Biochemist: The target is a PhoU domain-containing protein from Desulfosarcina, possibly just one domain of it, and the binder is a nanobody.

Target sequence: MLVQSATDETVKPILDGLQGINRYLAMINNRLEMLLLSDLPDYVMTDLVKVYQAEEEASQIVRSLNIYCHKTF

Starting nanobody: QVQLQESGGGLVQPGGSLRLSCAASGLTFDNYIMSWYRQAPGKERELVATTLVRTGVAQYADSVKGRFTISRDNAKNTVSLQMNSLKPEDTAVYYCNLVDLRGGGGPSYWGQGTQVTVSS

Predicted starting complex, target first:
Amino acid sequence: MLVQSATDETVKPILDGLQGINRYLAMINNRLEMLLLSDLPDYVMTDLVKVYQAEEEASQIVRSLNIYCHKTF
Amino acid sequence: QVQLQESGGGLVQPGGSLRLSCAASGLTFDNYIMSWYRQAPGKERELVATTLVRTGVAQYADSVKGRFTISRDNAKNTVSLQMNSLKPEDTAVYYCNLVDLRGGGGPSYWGQGTQVTVSS
Repeated sequence: MLVQSATDETVKPILDGLQGINRYLAMINNRLEMLLLSDLPDYVMTDLVKVYQAEEEASQIVRSLNIYCHKTF
Repeated sequence: QVQLQESGGGLVQPGGSLRLSCAASGLTFDNYIMSWYRQAPGKERELVATTLVRTGVAQYADSVKGRFTISRDNAKNTVSLQMNSLKPEDTAVYYCNLVDLRGGGGPSYWGQGTQVTVSS
């Protein structure tokens, strides 16, 4: 019989969720990188760079949350 | 093997200017995004400026818009950050970041950082 601590039962779903979010962010990033290679009008490219920056900020938040979870639990 | 080298950091008085440079080696082409990040002591790293090197399209954080300009130097394969009207709040280690768009989600590359200090 495996005995899991209450901390493990609480943290594992959070870490699984963060891993899932990180996977979707990687998929979005790959699509953005393909679009950034396209020859689209400048105003579209400007918006795509803005989206790229937002995705990078989201990725950083996910990394920070992972660190917090490993430190605290 | 991509290598990034930042330069141009230093100590400057408020209102002064500095120009940071990021030289990339090991690249054979210009299909990449180069970004400048900064991190002040006790704060999270923040994105300052981003450019799509192929076209020169750029985006800036609100806190530096109008004061900082990112540009590329085609002759030297470098991307620069011109920082004008510097404030004490701009004090940080500045990092160059490169994402190779042809790598299809490969790892991004980071420089080791250059210190910028804005102080009387």

Where is the site?

Structural biologist: It is a mostly helical surface that includes a short loop. The structures are computed, and every gain, loss or tie is likewise an estimate rather than a measurement. Numbering runs sequentially along each chain, without an antibody scheme. Each variant is compared with the parent sequence, meaning the best design so far.

Biochemist: What does L52Y/R54N/G104Y do?

Structural biologist: In CDR2, L52 rests against target L36, and R54 hydrogen-bonds to the backbone of target L36 and S38. G104 in CDR3 grazes target N30 and E33. The variant is inferior by the score. It has no reliable placement on the target, and the mutations' effects cannot be separated.

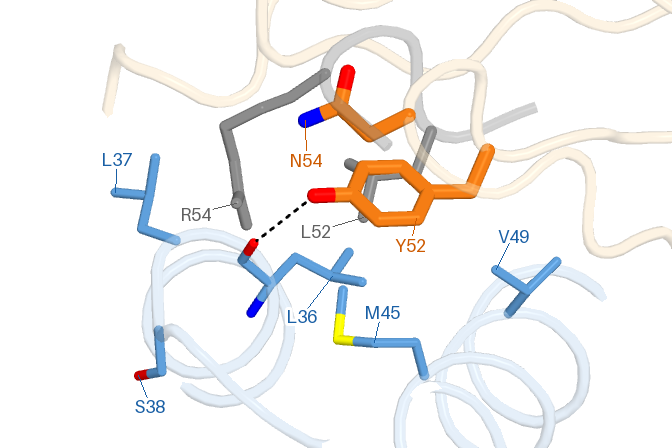
L52Y and R54N near target L36, S38 and V49, with old side chains gray, new ones orange and target residues blue. The close-ups each come from a single predicted structure, whose polar contacts are dashed; only those that persist from model to model count as bonds in the text.

Biochemist: And L52G alone?

Structural biologist: Removing the side chain that meets target L36 is expected to hurt. No dependable pose emerges, which suggests that the leucine's hydrophobic contact helps seat CDR2.

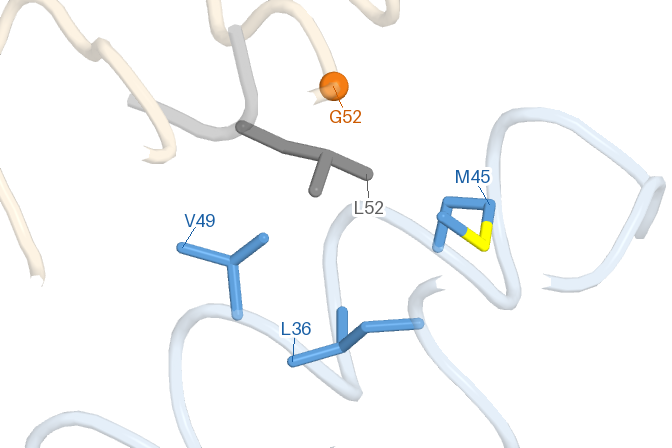
L52G with target L36, M45 and V49.

Biochemist: How about T55R, also in CDR2?

Structural biologist: T55 has no consistent partner on the target. The variant is superior by the score and becomes the parent sequence. R55 forms a salt bridge with target D42 and a hydrogen bond to the backbone of target L40. Its length and positive charge probably let it engage groups that threonine cannot reach.

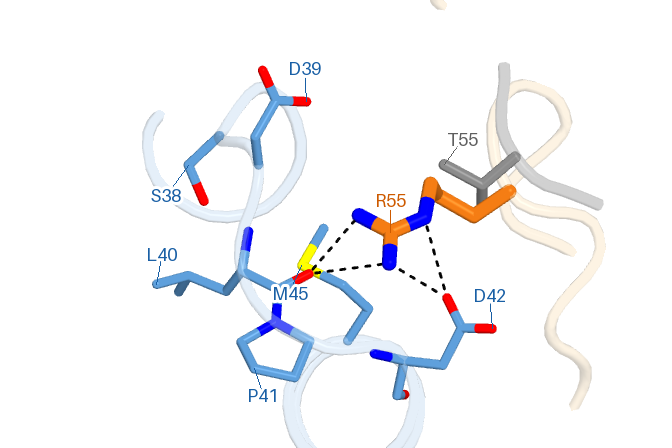
T55R with target residues S38 through D42 and M45.

Biochemist: What happens with R55T/R102E/G104S?

Structural biologist: R55 holds target L40 and D42, while in CDR3, R102 lies against target L37 and G104 brushes target E33. The combination is far inferior by the score, with no trustworthy pose. Losing the salt bridge plausibly contributes, but so might the charge reversal at 102 or the loss of a flexible glycine.

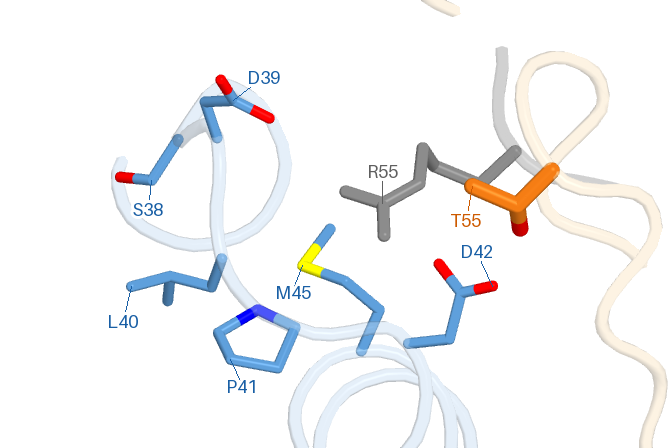
R55T beside target L40, D42 and M45.

Biochemist: And S108H, in CDR3?

Structural biologist: S108 makes no lasting target contact. The result is about level, so serine stays. The histidine only skims target E56, probably too lightly to matter.

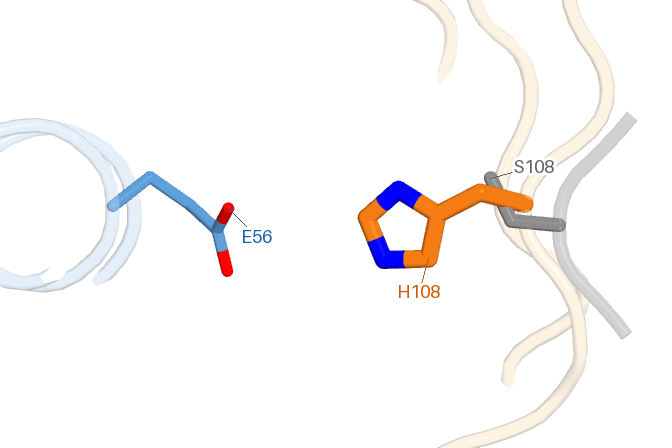
S108H and target E56.

Biochemist: What about L52W?

Structural biologist: In this parent sequence, L52 nestles against target L36 and V49. Tryptophan is expected to hurt badly. The nanobody cannot be placed with confidence, perhaps because the large ring, though hydrophobic, does not fit the leucine's space.

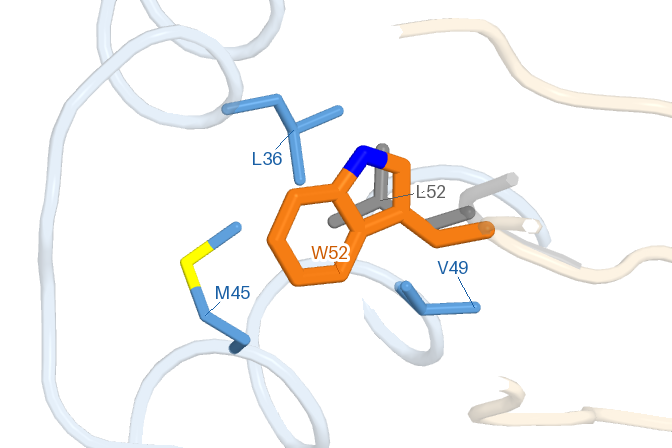
L52W among target L36, M45 and V49.

Biochemist: How does D100Y fare?

Structural biologist: D100, in CDR3, has no regular contact with the target. The mutation is roughly neutral and is not kept. The tyrosine grazes target E33, and the backbones of binder G103 and G104 gain hydrogen bonds to target E33 and N30, respectively. Binder I33 and L52 lose their packing against target L36, however, so the changes may cancel.

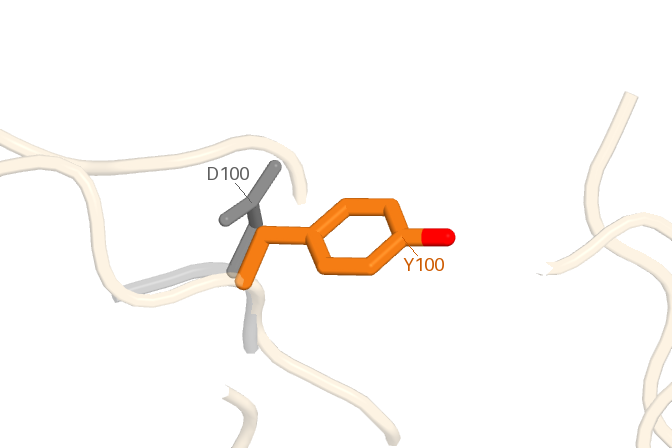
D100Y, with no target residue near enough to be drawn.

Biochemist: And V57R?

Structural biologist: V57 in CDR2 sits against target M45, T46 and V49. By the score, arginine is far inferior. There is no reliable pose to inspect, but a long, charged side chain probably suits this largely nonpolar helical patch poorly.

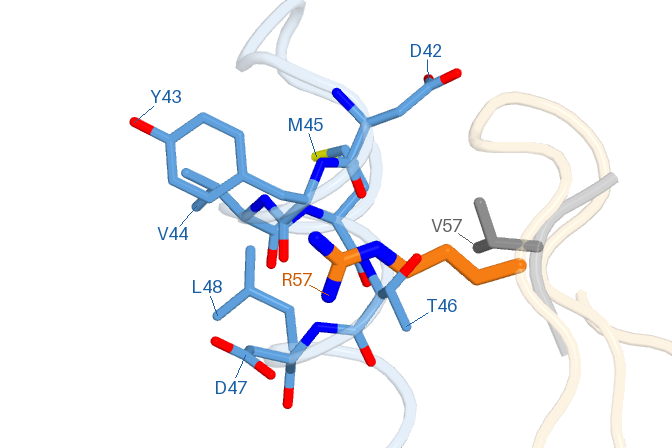
V57R, laid onto the earlier design's pose, near target D42, M45 and T46.

Biochemist: What does L52T give?

Structural biologist: It replaces the leucine touching target L36 and V49, and is expected to hurt a great deal. The placement becomes uncertain. Threonine is shorter and more polar, so it likely cannot reproduce that packing.

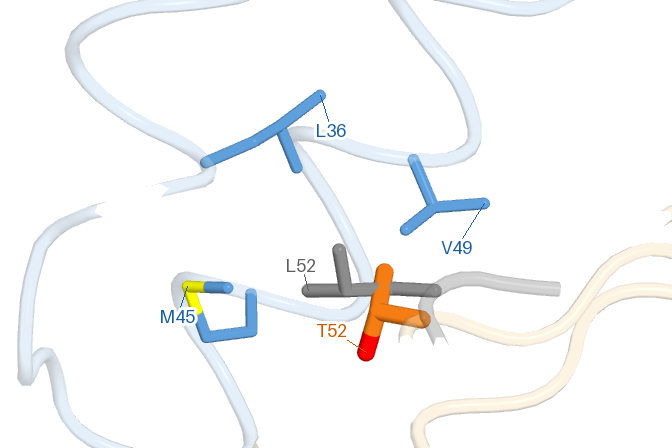
L52T with target L36, M45 and V49.

Biochemist: And R55S?

Structural biologist: R55 bonds to the target's L40 backbone and pairs with its D42. Serine is inferior by the score. It finds no steady partner, and although binder R54 gains a hydrogen bond to the target's L37 backbone, framework E44 loses one to target S64. This mutation supports the idea that the arginine's own contacts matter.

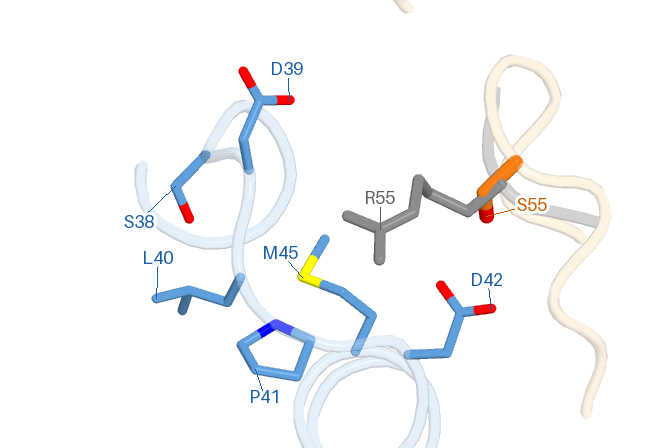
R55S near target L40, D42 and M45.

Biochemist: What about T50N/L52R/R55N, all in CDR2?

Structural biologist: T50 touches target V49, L52 meets target L36 and V49, and R55 engages target L40 and D42. Together the mutations are expected to hurt severely, and no convincing pose remains. A charge in the hydrophobic patch and the loss of the salt bridge are both plausible causes, though neither is isolated.

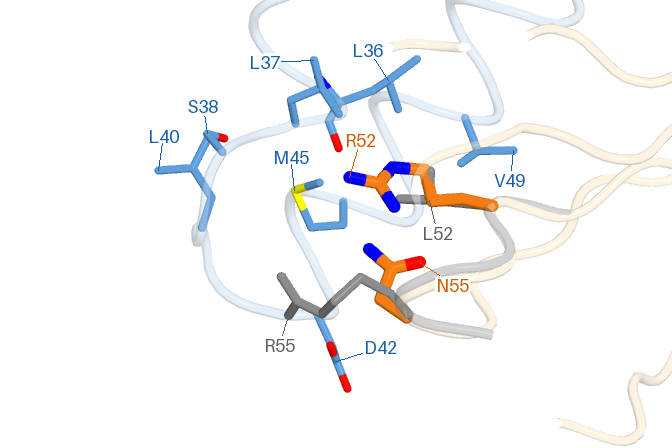
L52R and R55N, laid onto the earlier design's pose, with target L36, L40, D42 and V49.

Biochemist: How does Y32E/D100T/L101K compare?

Structural biologist: Y32 in CDR1 and D100 lack steady contacts, while L101 in CDR3 lies across target E33, L36 and L37. This variant is superior by the score, and all three mutations enter the parent sequence. K101 packs against target L37, which E32 and T100 touch lightly. Binder N31 gains a hydrogen bond to that leucine's backbone, and binder I33 gains packing against target E33 and L37. Meanwhile, binder R54 loses its hydrogen bonds to target L36 and S38, as does binder E44 to target S64. Closer seating of CDR1 may explain the gain, but no single mutation can take credit.

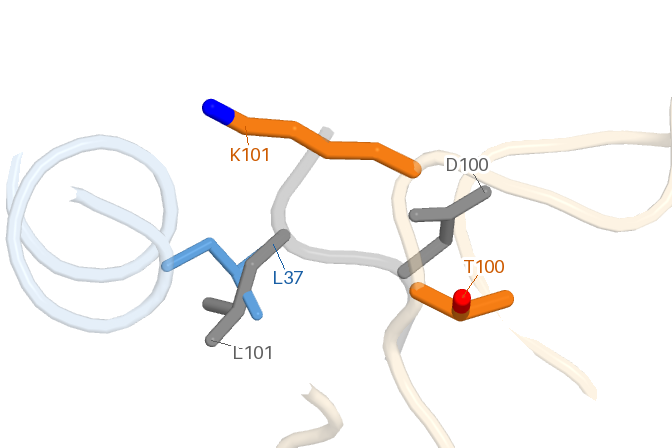
L101K and D100T near target L37, with the old binder laid onto the new pose.

Biochemist: And R55Y?

Structural biologist: R55 now hydrogen-bonds to the target backbone at S38 and L40, pairs with target D42 and leans on target M45. Tyrosine is far inferior by the score and yields no dependable pose. A neutral ring presumably cannot replace arginine's charge and spread of hydrogen-bond donors.

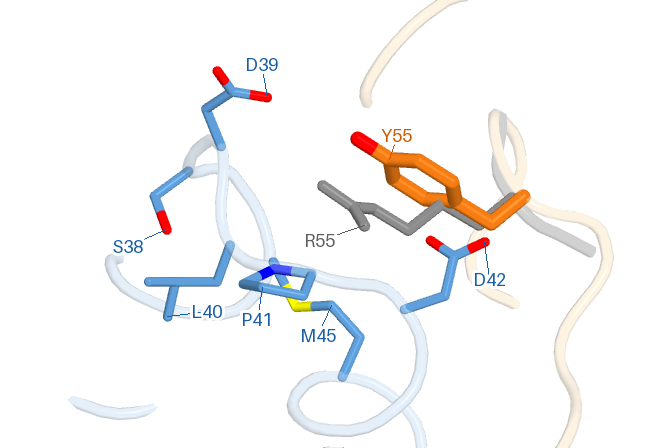
R55Y, laid onto the earlier design's pose, with target S38, L40, D42 and M45.

Biochemist: What does G106L do?

Structural biologist: G106 in CDR3 has no consistent target contact. Leucine is expected to help and is carried forward. It packs against target E33 and M34, probably covering helical surface that glycine, lacking a side chain, leaves open.

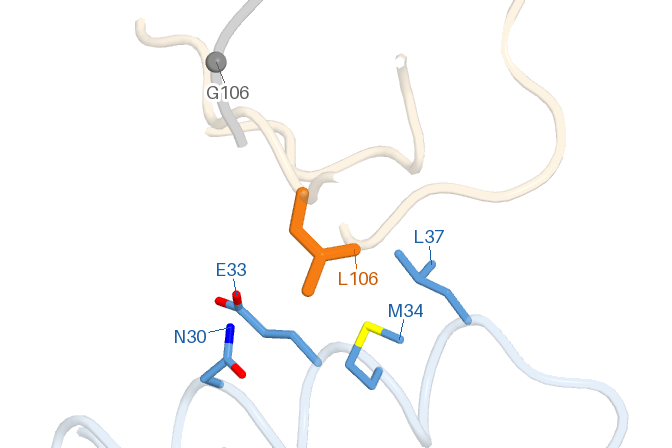
G106L near target N30, E33, M34 and L37, with the old binder laid onto the new pose.

Biochemist: And G56D, in CDR2?

Structural biologist: G56 also lacks a steady partner. The variant is superior by the score and becomes the parent sequence. The aspartate makes no lasting target contact either. Framework L47 gains packing against target Y52 as binder I33 loses it, binder T50 leaves target V49, and framework Y37 loses a hydrogen bond to target E56. These contacts do not explain the gain.

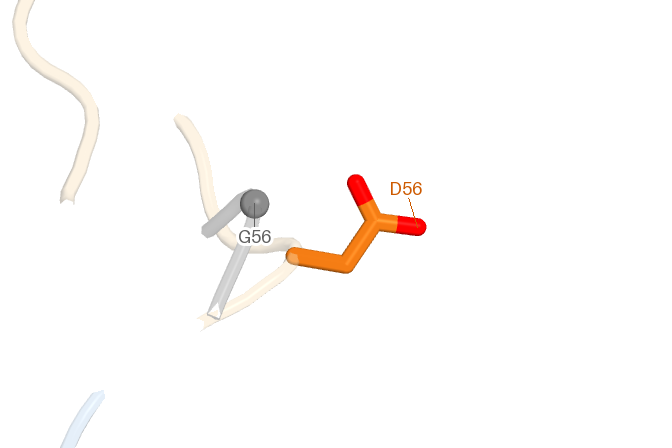
G56D, with no target residue close enough to be drawn.

Biochemist: What about L52D?

Structural biologist: Here L52 rests on target L36 and M45. Aspartate is expected to hurt greatly, and it leaves no credible pose. Burying a negative charge against those nonpolar side chains is likely costly.

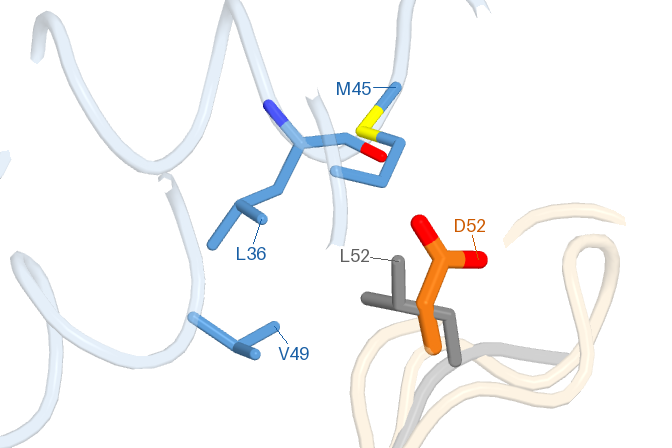
L52D, laid onto the earlier design's pose, with target L36, M45 and V49.

Biochemist: Which design is best overall?

Structural biologist: The one carrying Y32E/T55R/G56D/D100T/L101K/G106L. It is far superior to the start by the score, although its predicted interface is only moderately confident.

Final sequence: QVQLQESGGGLVQPGGSLRLSCAASGLTFDNEIMSWYRQAPGKERELVATTLVRRDVAQYADSVKGRFTISRDNAKNTVSLQMNSLKPEDTAVYYCNLVTKRGGGLPSYWGQGTQVTVSS

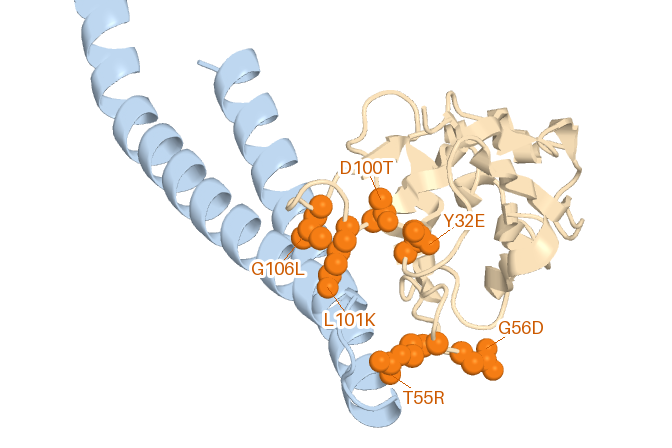
The whole final complex, with the target pale blue, the binder pale orange and side chains that differ from the start as orange spheres.

Biochemist: So what does this target want from a binder?

Structural biologist: The predictions most clearly favor two CDR2 residues: leucine at 52, against target L36 and M45, and arginine at 55, reaching the target's loop backbone and D42. They also favor leucine at binder position 106, against target E33 and M34. Binder N31, I33 and K101 gather around target L37, though K101 is supported only together with E32 and T100. Aspartate at binder position 56 is favored for unclear reasons.

The modelled interface extends further through unmutated residues. Binder L47 and Q59 meet the helix around target Q53, and binder E44 forms a salt bridge with target R63.

The predictions argue against smaller, bulkier or charged replacements for binder L52, against trading R55 for a neutral side chain, and against arginine in place of V57.